# Nanobody variants against the exodeoxyribonuclease 7 small subunit

The site posed a problem of mixed chemistry. Its helices set small hydrophobic side chains among glutamates, aspartates and an arginine, beside a loop that was partly acidic and partly proline. A binder had to cover the nonpolar surface without leaving buried charges unpaired.

The target was the exodeoxyribonuclease 7 small subunit from Pseudomonadota: MSPSKAKTAPAQANLPDDQAPPASFEAAVAELEALVDVMDSQNMGLDQLLTDYKRGAFLVKYCRDRLNQVRQEVTEIELGLNKPVAEGEQ

The starting nanobody was: EVQVVESGGGLVQPGGSLRLSCAASGFSLGGIGVILGWYRQAPGNQHERVAIIYSPGGTNYPDSVKGRFTISRDNAKNTGYLQMNSLKSEDTAVYYCATTVRRPKEPTRGYWGQGTQVTVSS

Modelled complex:
């Protein structure tokens, strides 16, 4: 649970449209592959292609952000493993 | 085998409502990355997408049906739905559900149902 900062984050100030985040990195990749197949249909108007493109861009950003987060977490683990015993037991 | 089957079409008066169902088998509609869409085709026309639901649940509609049509899915019943309200004669068409599914060790594929006729008689 969040600290005692009773603050509700606004959900609508950033990306175009309210994009639902995927449940996991694997779900994002699977949906992106499915979405590319949907967009290969030549039966869609420009507005629908743009909507699908915006969803795809959100998924790509999500994947990149998640990979960056994992890289950061690995770095923190490596620092903890190399800590000298005399400087601060965890 | 992956399959989707539409039902719920019929004859309805202008201003009326219908709910179409899309029963899925051989895969889970709530599965990873699954996208479901509804399309329609009137005689002599190309398919037009009238609704899409992305994983995990964002939706979109063209202006021609926005505010009148609602796509949803019930993962417990493995069934997608298209609720159609305030129907107009221009909505007369064969309606298809389509899904795109990623399967292990196979290419991602689109699967279409056989269609269900919706007729809005003036």
């Amino acid at each position: 649970m969040s600290p005692s900062k009773a603050k509700t984050a606004p959900a609508q100030a950033n990306l175009p449209d309210d994009q639902a985040p995927p449940a996991s990195f694997e779900a994002a990749v699977a949906e992106l592959e499915a979405l590319v197949d949907v967009m290969d249909s030549q039966n869609m108007g420009l507005d629908q292609l743009l909507t699908d493109y915006k969803r795809g861009a959100f998924l790509v950003k999500y994947c990149r952000d998640r990979l960056n987060q994992v890289r950061q977490e690995v770095t923190e683990i490596e620092l903890g493993l190399n800590k000298p015993v005399a400087e601060g037991e965890q | 085998e992956v399959q989707v089957v539409e039902s719920g079409g019929g004859l309805v008066q202008p201003g009326g409502s219908l709910r179409l169902s899309c029963a899925a088998s051989g895969f889970s509609l709530g599965g990873i990355g699954v996208i479901l869409g509804w399309y329609r085709q009137a005689p002599g026309n190309q398919h037009e997408r009238v609704a899409i639901i992305y994983s995990p649940g964002g939706t979109n509609y063209p202006d021609s049906v926005k505010g009148r049509f609602t796509i949803s899915r019930d993962n417990a019943k493995n069934t997608g739905y298209l609720q159609m309200n305030s129907l107009k004669s221009e909505d007369t068409a064969v309606y298809y559900c389509a899904t795109t599914v990623r399967r292990p060790k196979e290419p991602t594929r689109g699967y279409w149902g056989q269609g269900t006729q919706v007729t809005v008689s003036s």

All structures and binding changes described here were computational predictions, not experimental observations. Each variant was made from the template, meaning the best design up to that point. Residues were numbered sequentially along each chain, not by an antibody scheme.

## 1. N60I and G110I

Combining N60I in CDR2 with G110I in CDR3 had a negative predicted effect. Asn60 had rested on target Thr51, and Gly110 had grazed target Asp37. With two branched, nonpolar side chains in their place, the binder could not be positioned reliably, and either replacement could have been responsible.

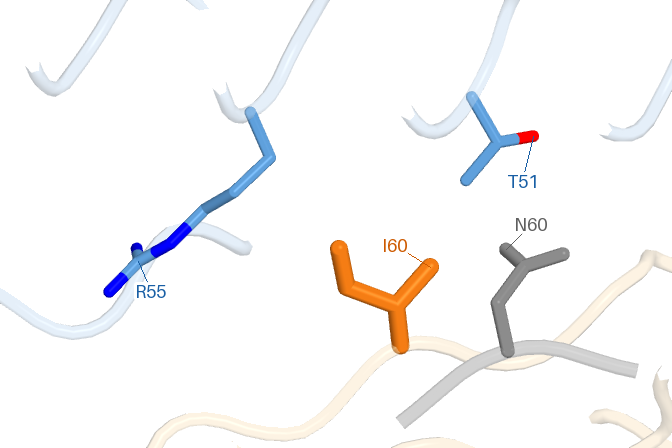
N60I beside target Thr51 and Arg55, with the old side chain gray, the new one orange and target residues blue. Each close-up shows one of several predicted models, with close polar atoms joined by dashes; a bond that most other predictions lack is treated as absent in the text.

## 2. S55R

For S55R in CDR2, the predicted effect was negative. Ser55 had lain against target Glu31, with backbone hydrogen bonds to it and to target Arg55. Arginine might have complemented the glutamate, but no dependable pose emerged, suggesting too little room for it.

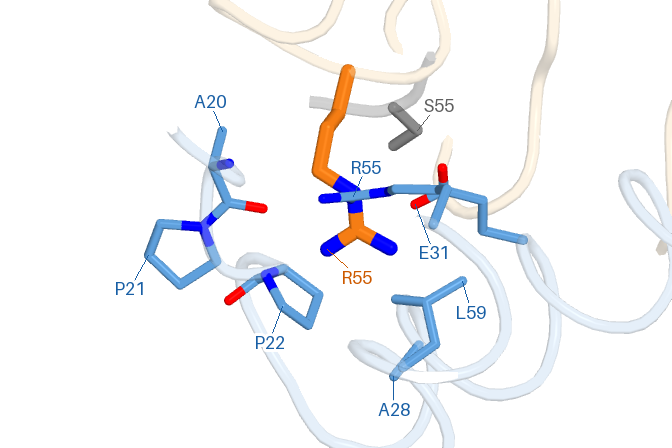
S55R overlaid on the template pose, near target Pro22, Glu31 and Arg55.

## 3. G33W

The CDR1 replacement G33W came out negative in the prediction. Gly33 had skimmed target Ala27, Ala30, Glu31 and Ala34. An indole probably could not fit so close to the helix, and the variant's placement was uncertain.

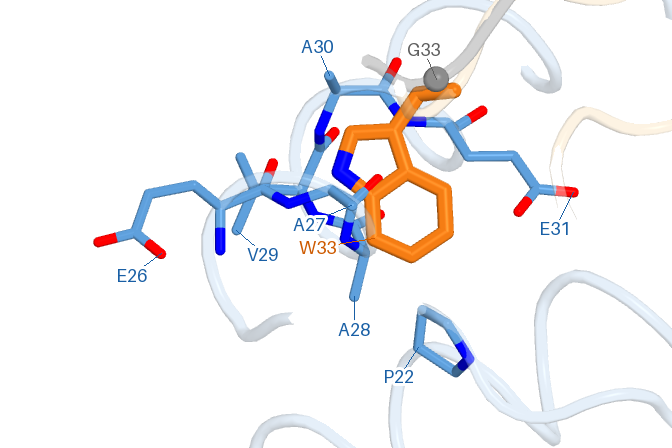
G33W overlaid on the template pose, near target Ala27, Ala30 and Glu31.

## 4. Y54W and S55D

Together, Y54W and S55D in CDR2 had a negative predicted effect. Tyr54 had packed against target Leu35 and Arg55 while hydrogen bonding to Asp52. Tryptophan removed the hydroxyl, and aspartate put an acid where Ser55 had met target Glu31. Either could explain the lack of a convincing complex.

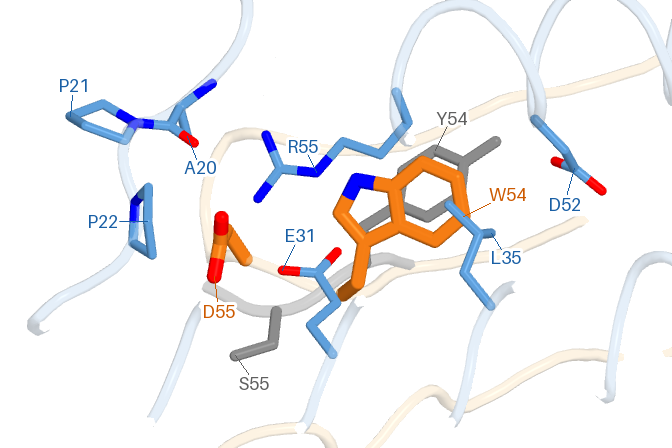
Y54W and S55D overlaid on the template pose, near target Glu31, Leu35, Asp52 and Arg55.

## 5. G33N

With G33N, the predicted effect was negative. Glycine's light contact with the helix gave way to an unresolved binding mode. Since a modest polar side chain fared poorly, as tryptophan had, the position seemed limited by space or backbone geometry.

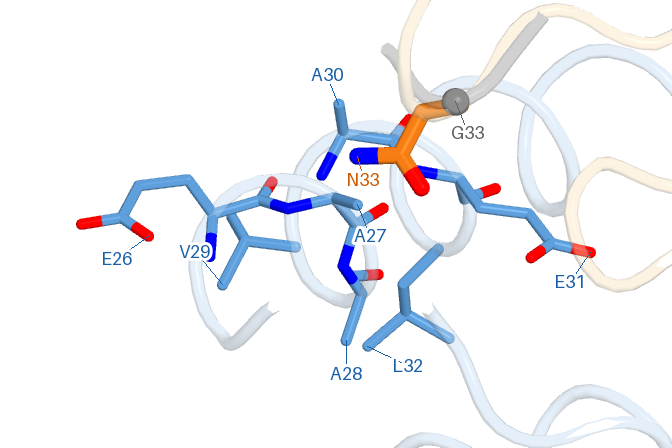
G33N overlaid on the template pose, near target Ala27, Ala30 and Glu31.

## 6. N60D

N60D gave a negative predicted effect. Aspartate nearly matched the shape of the asparagine that had touched target Thr51, yet the binder found no reliable orientation. Added negative charge near an acidic target was the likely cause.

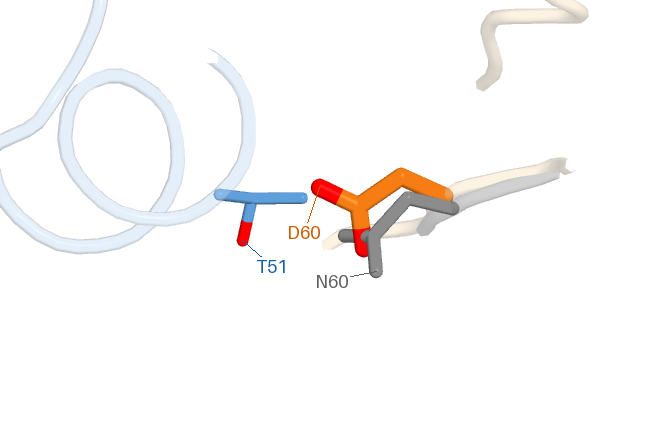
N60D overlaid on the template pose, beside target Thr51.

## 7. R102N

In CDR3, R102N was predicted to have a negative effect. Arg102 had lain along target Ala30 and Glu33, forming a salt bridge with the latter. Asparagine offered neither that reach nor that charge, which may be why the complex was poorly defined.

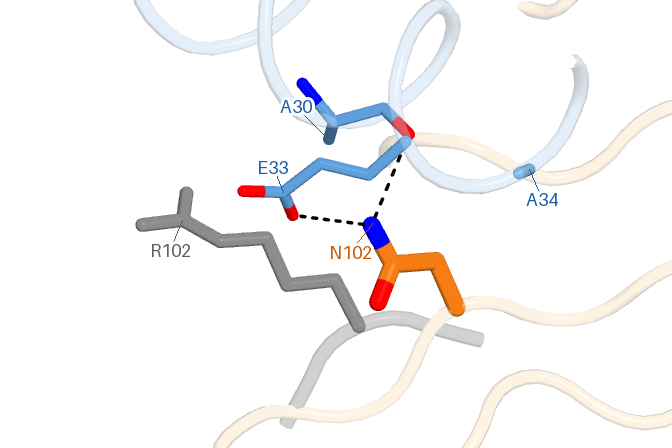
R102N beside target Ala30, Glu33 and Ala34.

## 8. Y54T

The predicted effect of Y54T was negative, and no trustworthy pose was obtained. Threonine kept a hydroxyl, but probably too near the backbone to reach target Asp52. It also had no ring to lay against target Leu35 and Arg55.

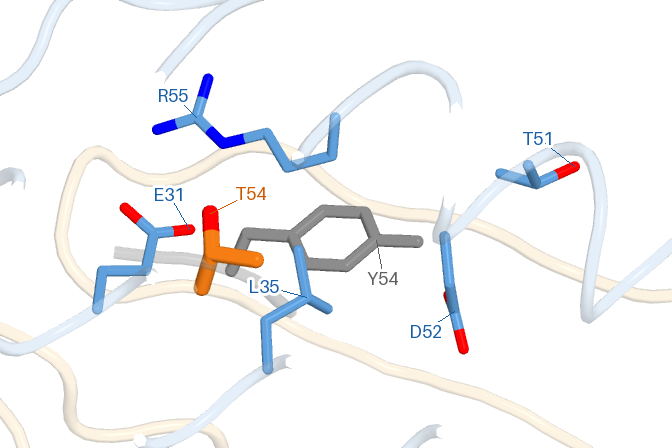
Y54T overlaid on the template pose, near target Leu35, Asp52 and Arg55.

## 9. P56S

P56S in CDR2 was roughly neutral in the prediction, so the template stayed unchanged. Pro56 had packed against Ala20, Pro21 and Pro22 of the target loop. Serine kept the Ala20 contact and hydrogen bonded to that residue's backbone and to target Arg55, apparently an even trade.

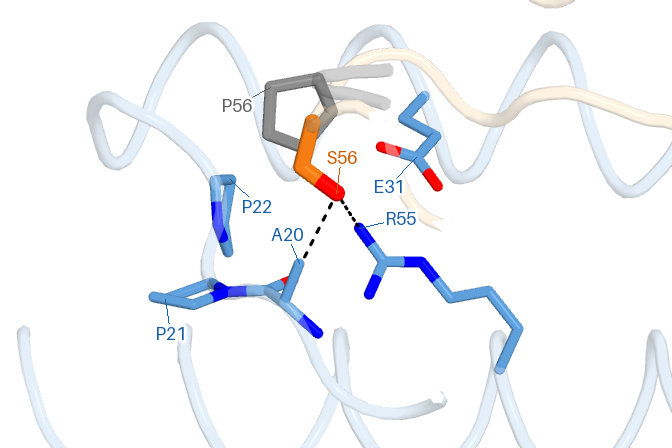
P56S beside target Ala20, Pro21, Pro22 and Arg55.

## 10. S55Q

The prediction for S55Q was negative. Serine had fitted against target Glu31, whereas the glutamine variant could not be placed with confidence. Glutamine being uncharged, size looked like the problem it shared with arginine.

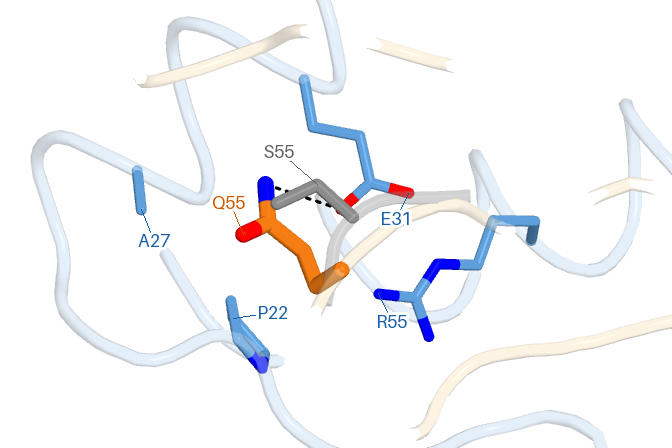
S55Q beside target Pro22, Ala27, Glu31 and Arg55.

## 11. Y54W and R102V

Pairing Y54W with R102V produced a negative predicted effect. The pair removed both the hydroxyl that had met target Asp52 and the charge that had met target Glu33. The resulting interface was uncertain, and the two costs could not be separated.

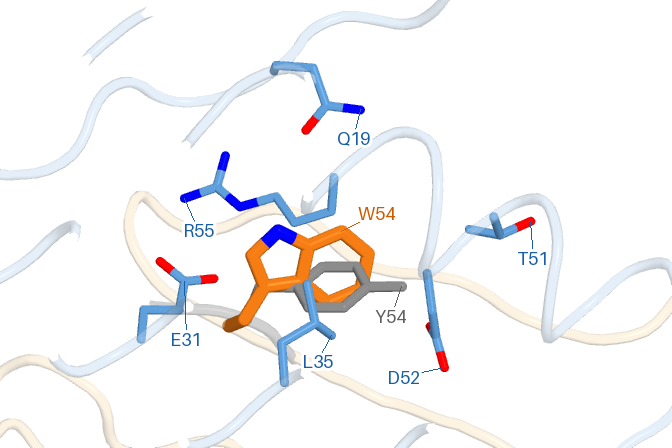
Y54W overlaid on the template pose, near target Leu35, Asp52 and Arg55.

## 12. P56A

P56A had a positive predicted effect, and this variant became the template. Alanine retained only target Ala20 from proline's packing partners, so the contacts did not explain the gain. Removing the ring may have relaxed CDR2, with a methyl suiting the nonpolar neighbor better than serine's hydroxyl had.

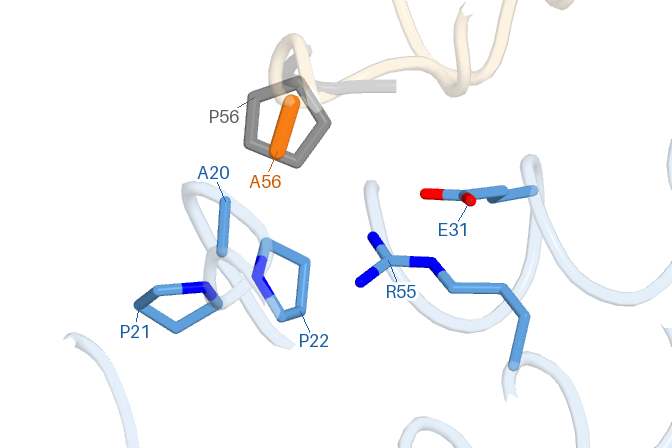
P56A beside target Ala20, Pro21 and Pro22.

## 13. G58N and T108A

For G58N in CDR2 with T108A in CDR3, the predicted effect was positive, and both were carried forward. Gly58 had made no lasting contact, whereas Asn58 reached target Ala20. Ala108 still touched target Glu33 but gave up threonine's hydrogen bond to it and the packing against target Ala34.

Elsewhere, binder Ile32 gained contact with target Ala30, binder Ile35 met target Val38, and binder Ser55 gained a hydrogen bond to target Glu31. Binder Arg49 lost its backbone hydrogen bond to target Gln48. The interface seemed to have resettled, and neither replacement could be credited alone.

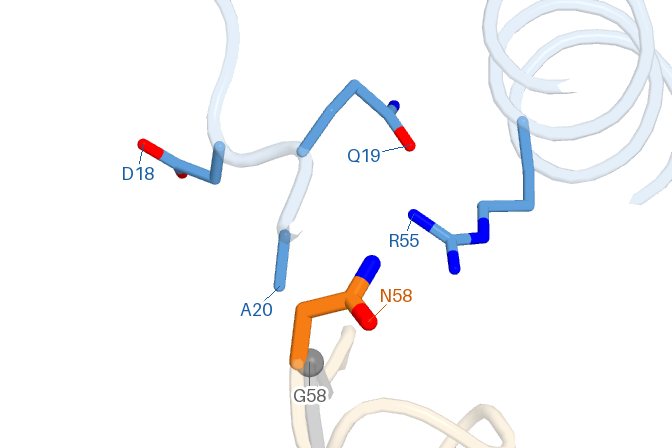
G58N beside target Asp18, Gln19, Ala20 and Arg55.

## 14. S55G

The prediction for S55G was positive, and glycine entered the template. Serine had packed against target Glu31 and hydrogen bonded to it, while glycine held that residue through a backbone hydrogen bond alone. Given the results with larger residues, this suggested a tight spot best occupied by bare main chain.

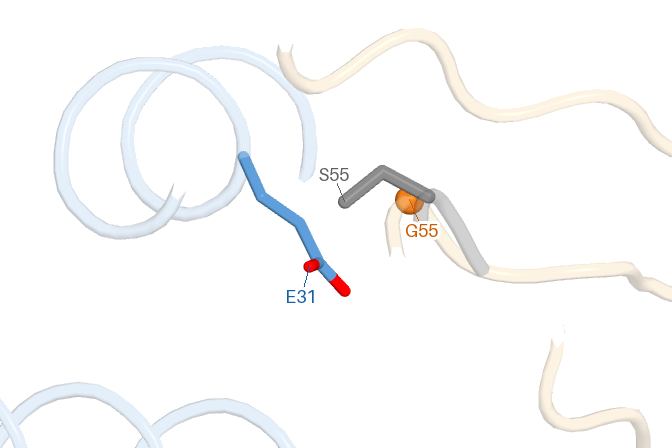
S55G beside target Glu31.

## 15. Y54K

Y54K had a strongly negative predicted effect and left no credible pose. Lysine could in principle have paired with target Asp52, but it removed the ring covering target Leu35 and brought a positive charge toward target Arg55. As with threonine, losing tyrosine's combination of flat surface and distal hydroxyl probably mattered.

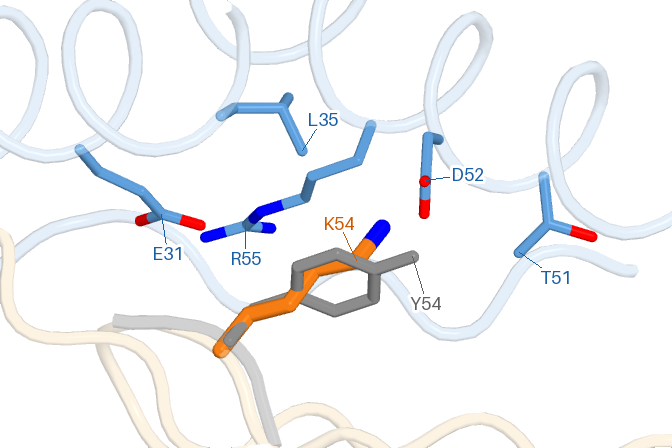
Y54K overlaid on the template pose, near target Leu35, Asp52 and Arg55.

## 16. V101F and R102K

The adjacent CDR3 replacements V101F and R102K gave a positive predicted effect, and both joined the template. Val101 had lacked a stable contact, and Phe101 only brushed target Ala34. Lys102 stayed against target Glu33 without arginine's salt bridge, so that bridge was evidently dispensable here.

Binder Tyr39 and Thr100 gained hydrogen bonds to target Gln42, and binder Asn58 gained one to the backbone of target Asp18, while binder Ala108 lost its packing against target Glu33. The benefit may have come from this wider adjustment, though neither replacement was tested alone.

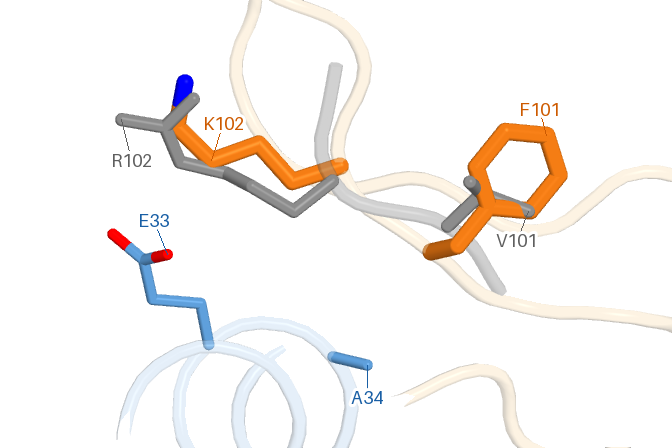
V101F and R102K beside target Glu33 and Ala34.

## 17. N60R and A108M

With N60R and A108M, the predicted effect was negative. Arg60 kept the contact with target Thr51 but exchanged asparagine's hydrogen bond to target Asp17 for one to the Asp18 backbone. Met108 made no persistent contact where alanine had grazed the helix. The bonds from binder Asn58 to target Asp18 and from binder Thr100 to target Gln42 also disappeared, which may account for the decline.

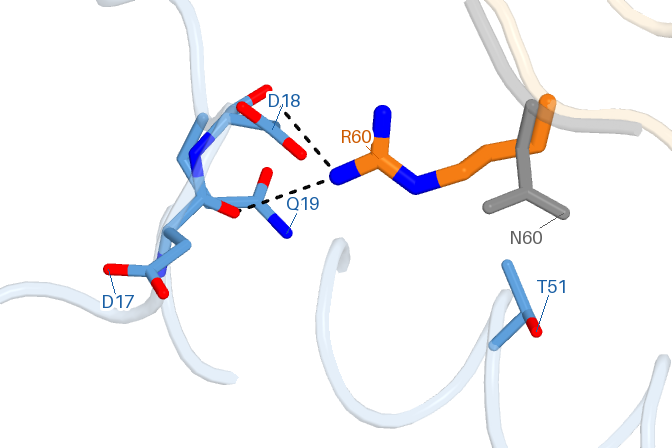
N60R beside target Asp17, Asp18, Gln19 and Thr51.

## 18. N60H

N60H left the prediction essentially unchanged and was not retained. Histidine packed against target Thr51 as asparagine had, but lacked the hydrogen bond to target Asp17. That bond therefore seemed to contribute little, or its loss was offset.

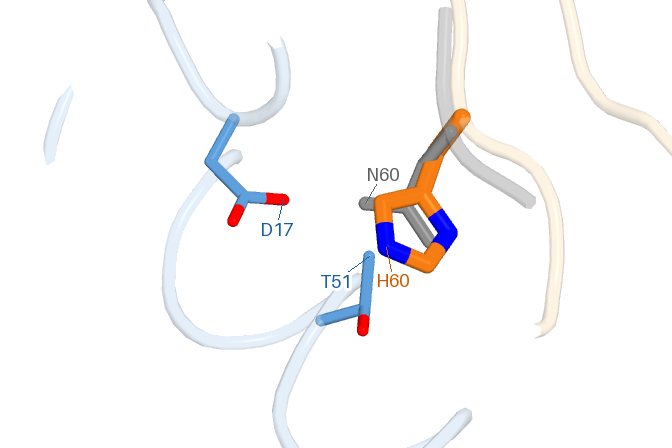
N60H beside target Asp17 and Thr51.

## The final design and the site's preferences

Variant 16 was the best overall, carrying S55G, P56A, G58N, V101F, R102K and T108A. Its predicted binding was far better than the start's, and its interface was modelled with confidence.

Its sequence was: EVQVVESGGGLVQPGGSLRLSCAASGFSLGGIGVILGWYRQAPGNQHERVAIIYGAGNTNYPDSVKGRFTISRDNAKNTGYLQMNSLKSEDTAVYYCATTFKRPKEPARGYWGQGTQVTVSS

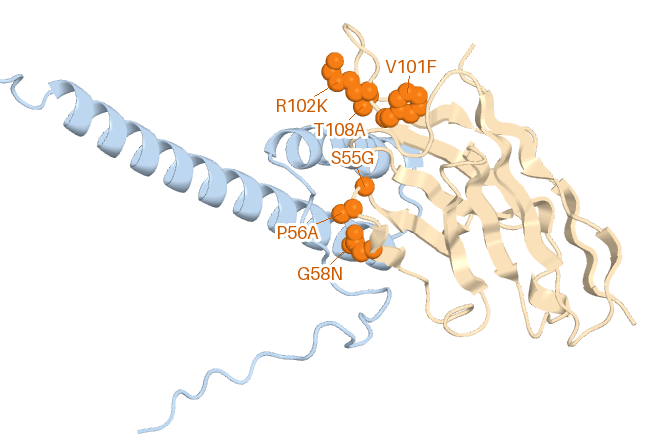
The whole final complex, with the target pale blue, the binder pale orange and side chains that differ from the start as orange spheres.

The predictions favored a binder that covered the helical surface with nonpolar groups: Ile32 on target Ala27, and Ile35 and Thr100 around target Ala34 and Val38, although these binder positions were never varied. Tyrosine was preferred at binder position 54, with its ring on target Leu35 and Arg55 and a hydrogen bond to Asp52. Close approaches favored small residues, namely glycine at binder positions 33 and 55 and alanine at 56.

Around this center, the predictions favored asparagine or histidine at binder position 60 and a long, basic side chain at 102, facing target Glu33. Binder Asn58, Phe101, Lys102 and Ala108 were supported only as members of pairs. The framework also contributed, with Arg49 pairing with target Asp52, His47 touching target Met44, and Tyr39 and Trp112 meeting target Gln42.

The predictions argued against added bulk at binder positions 33 and 55, replacing Tyr54, an acid at 60, and a short, neutral side chain at 102.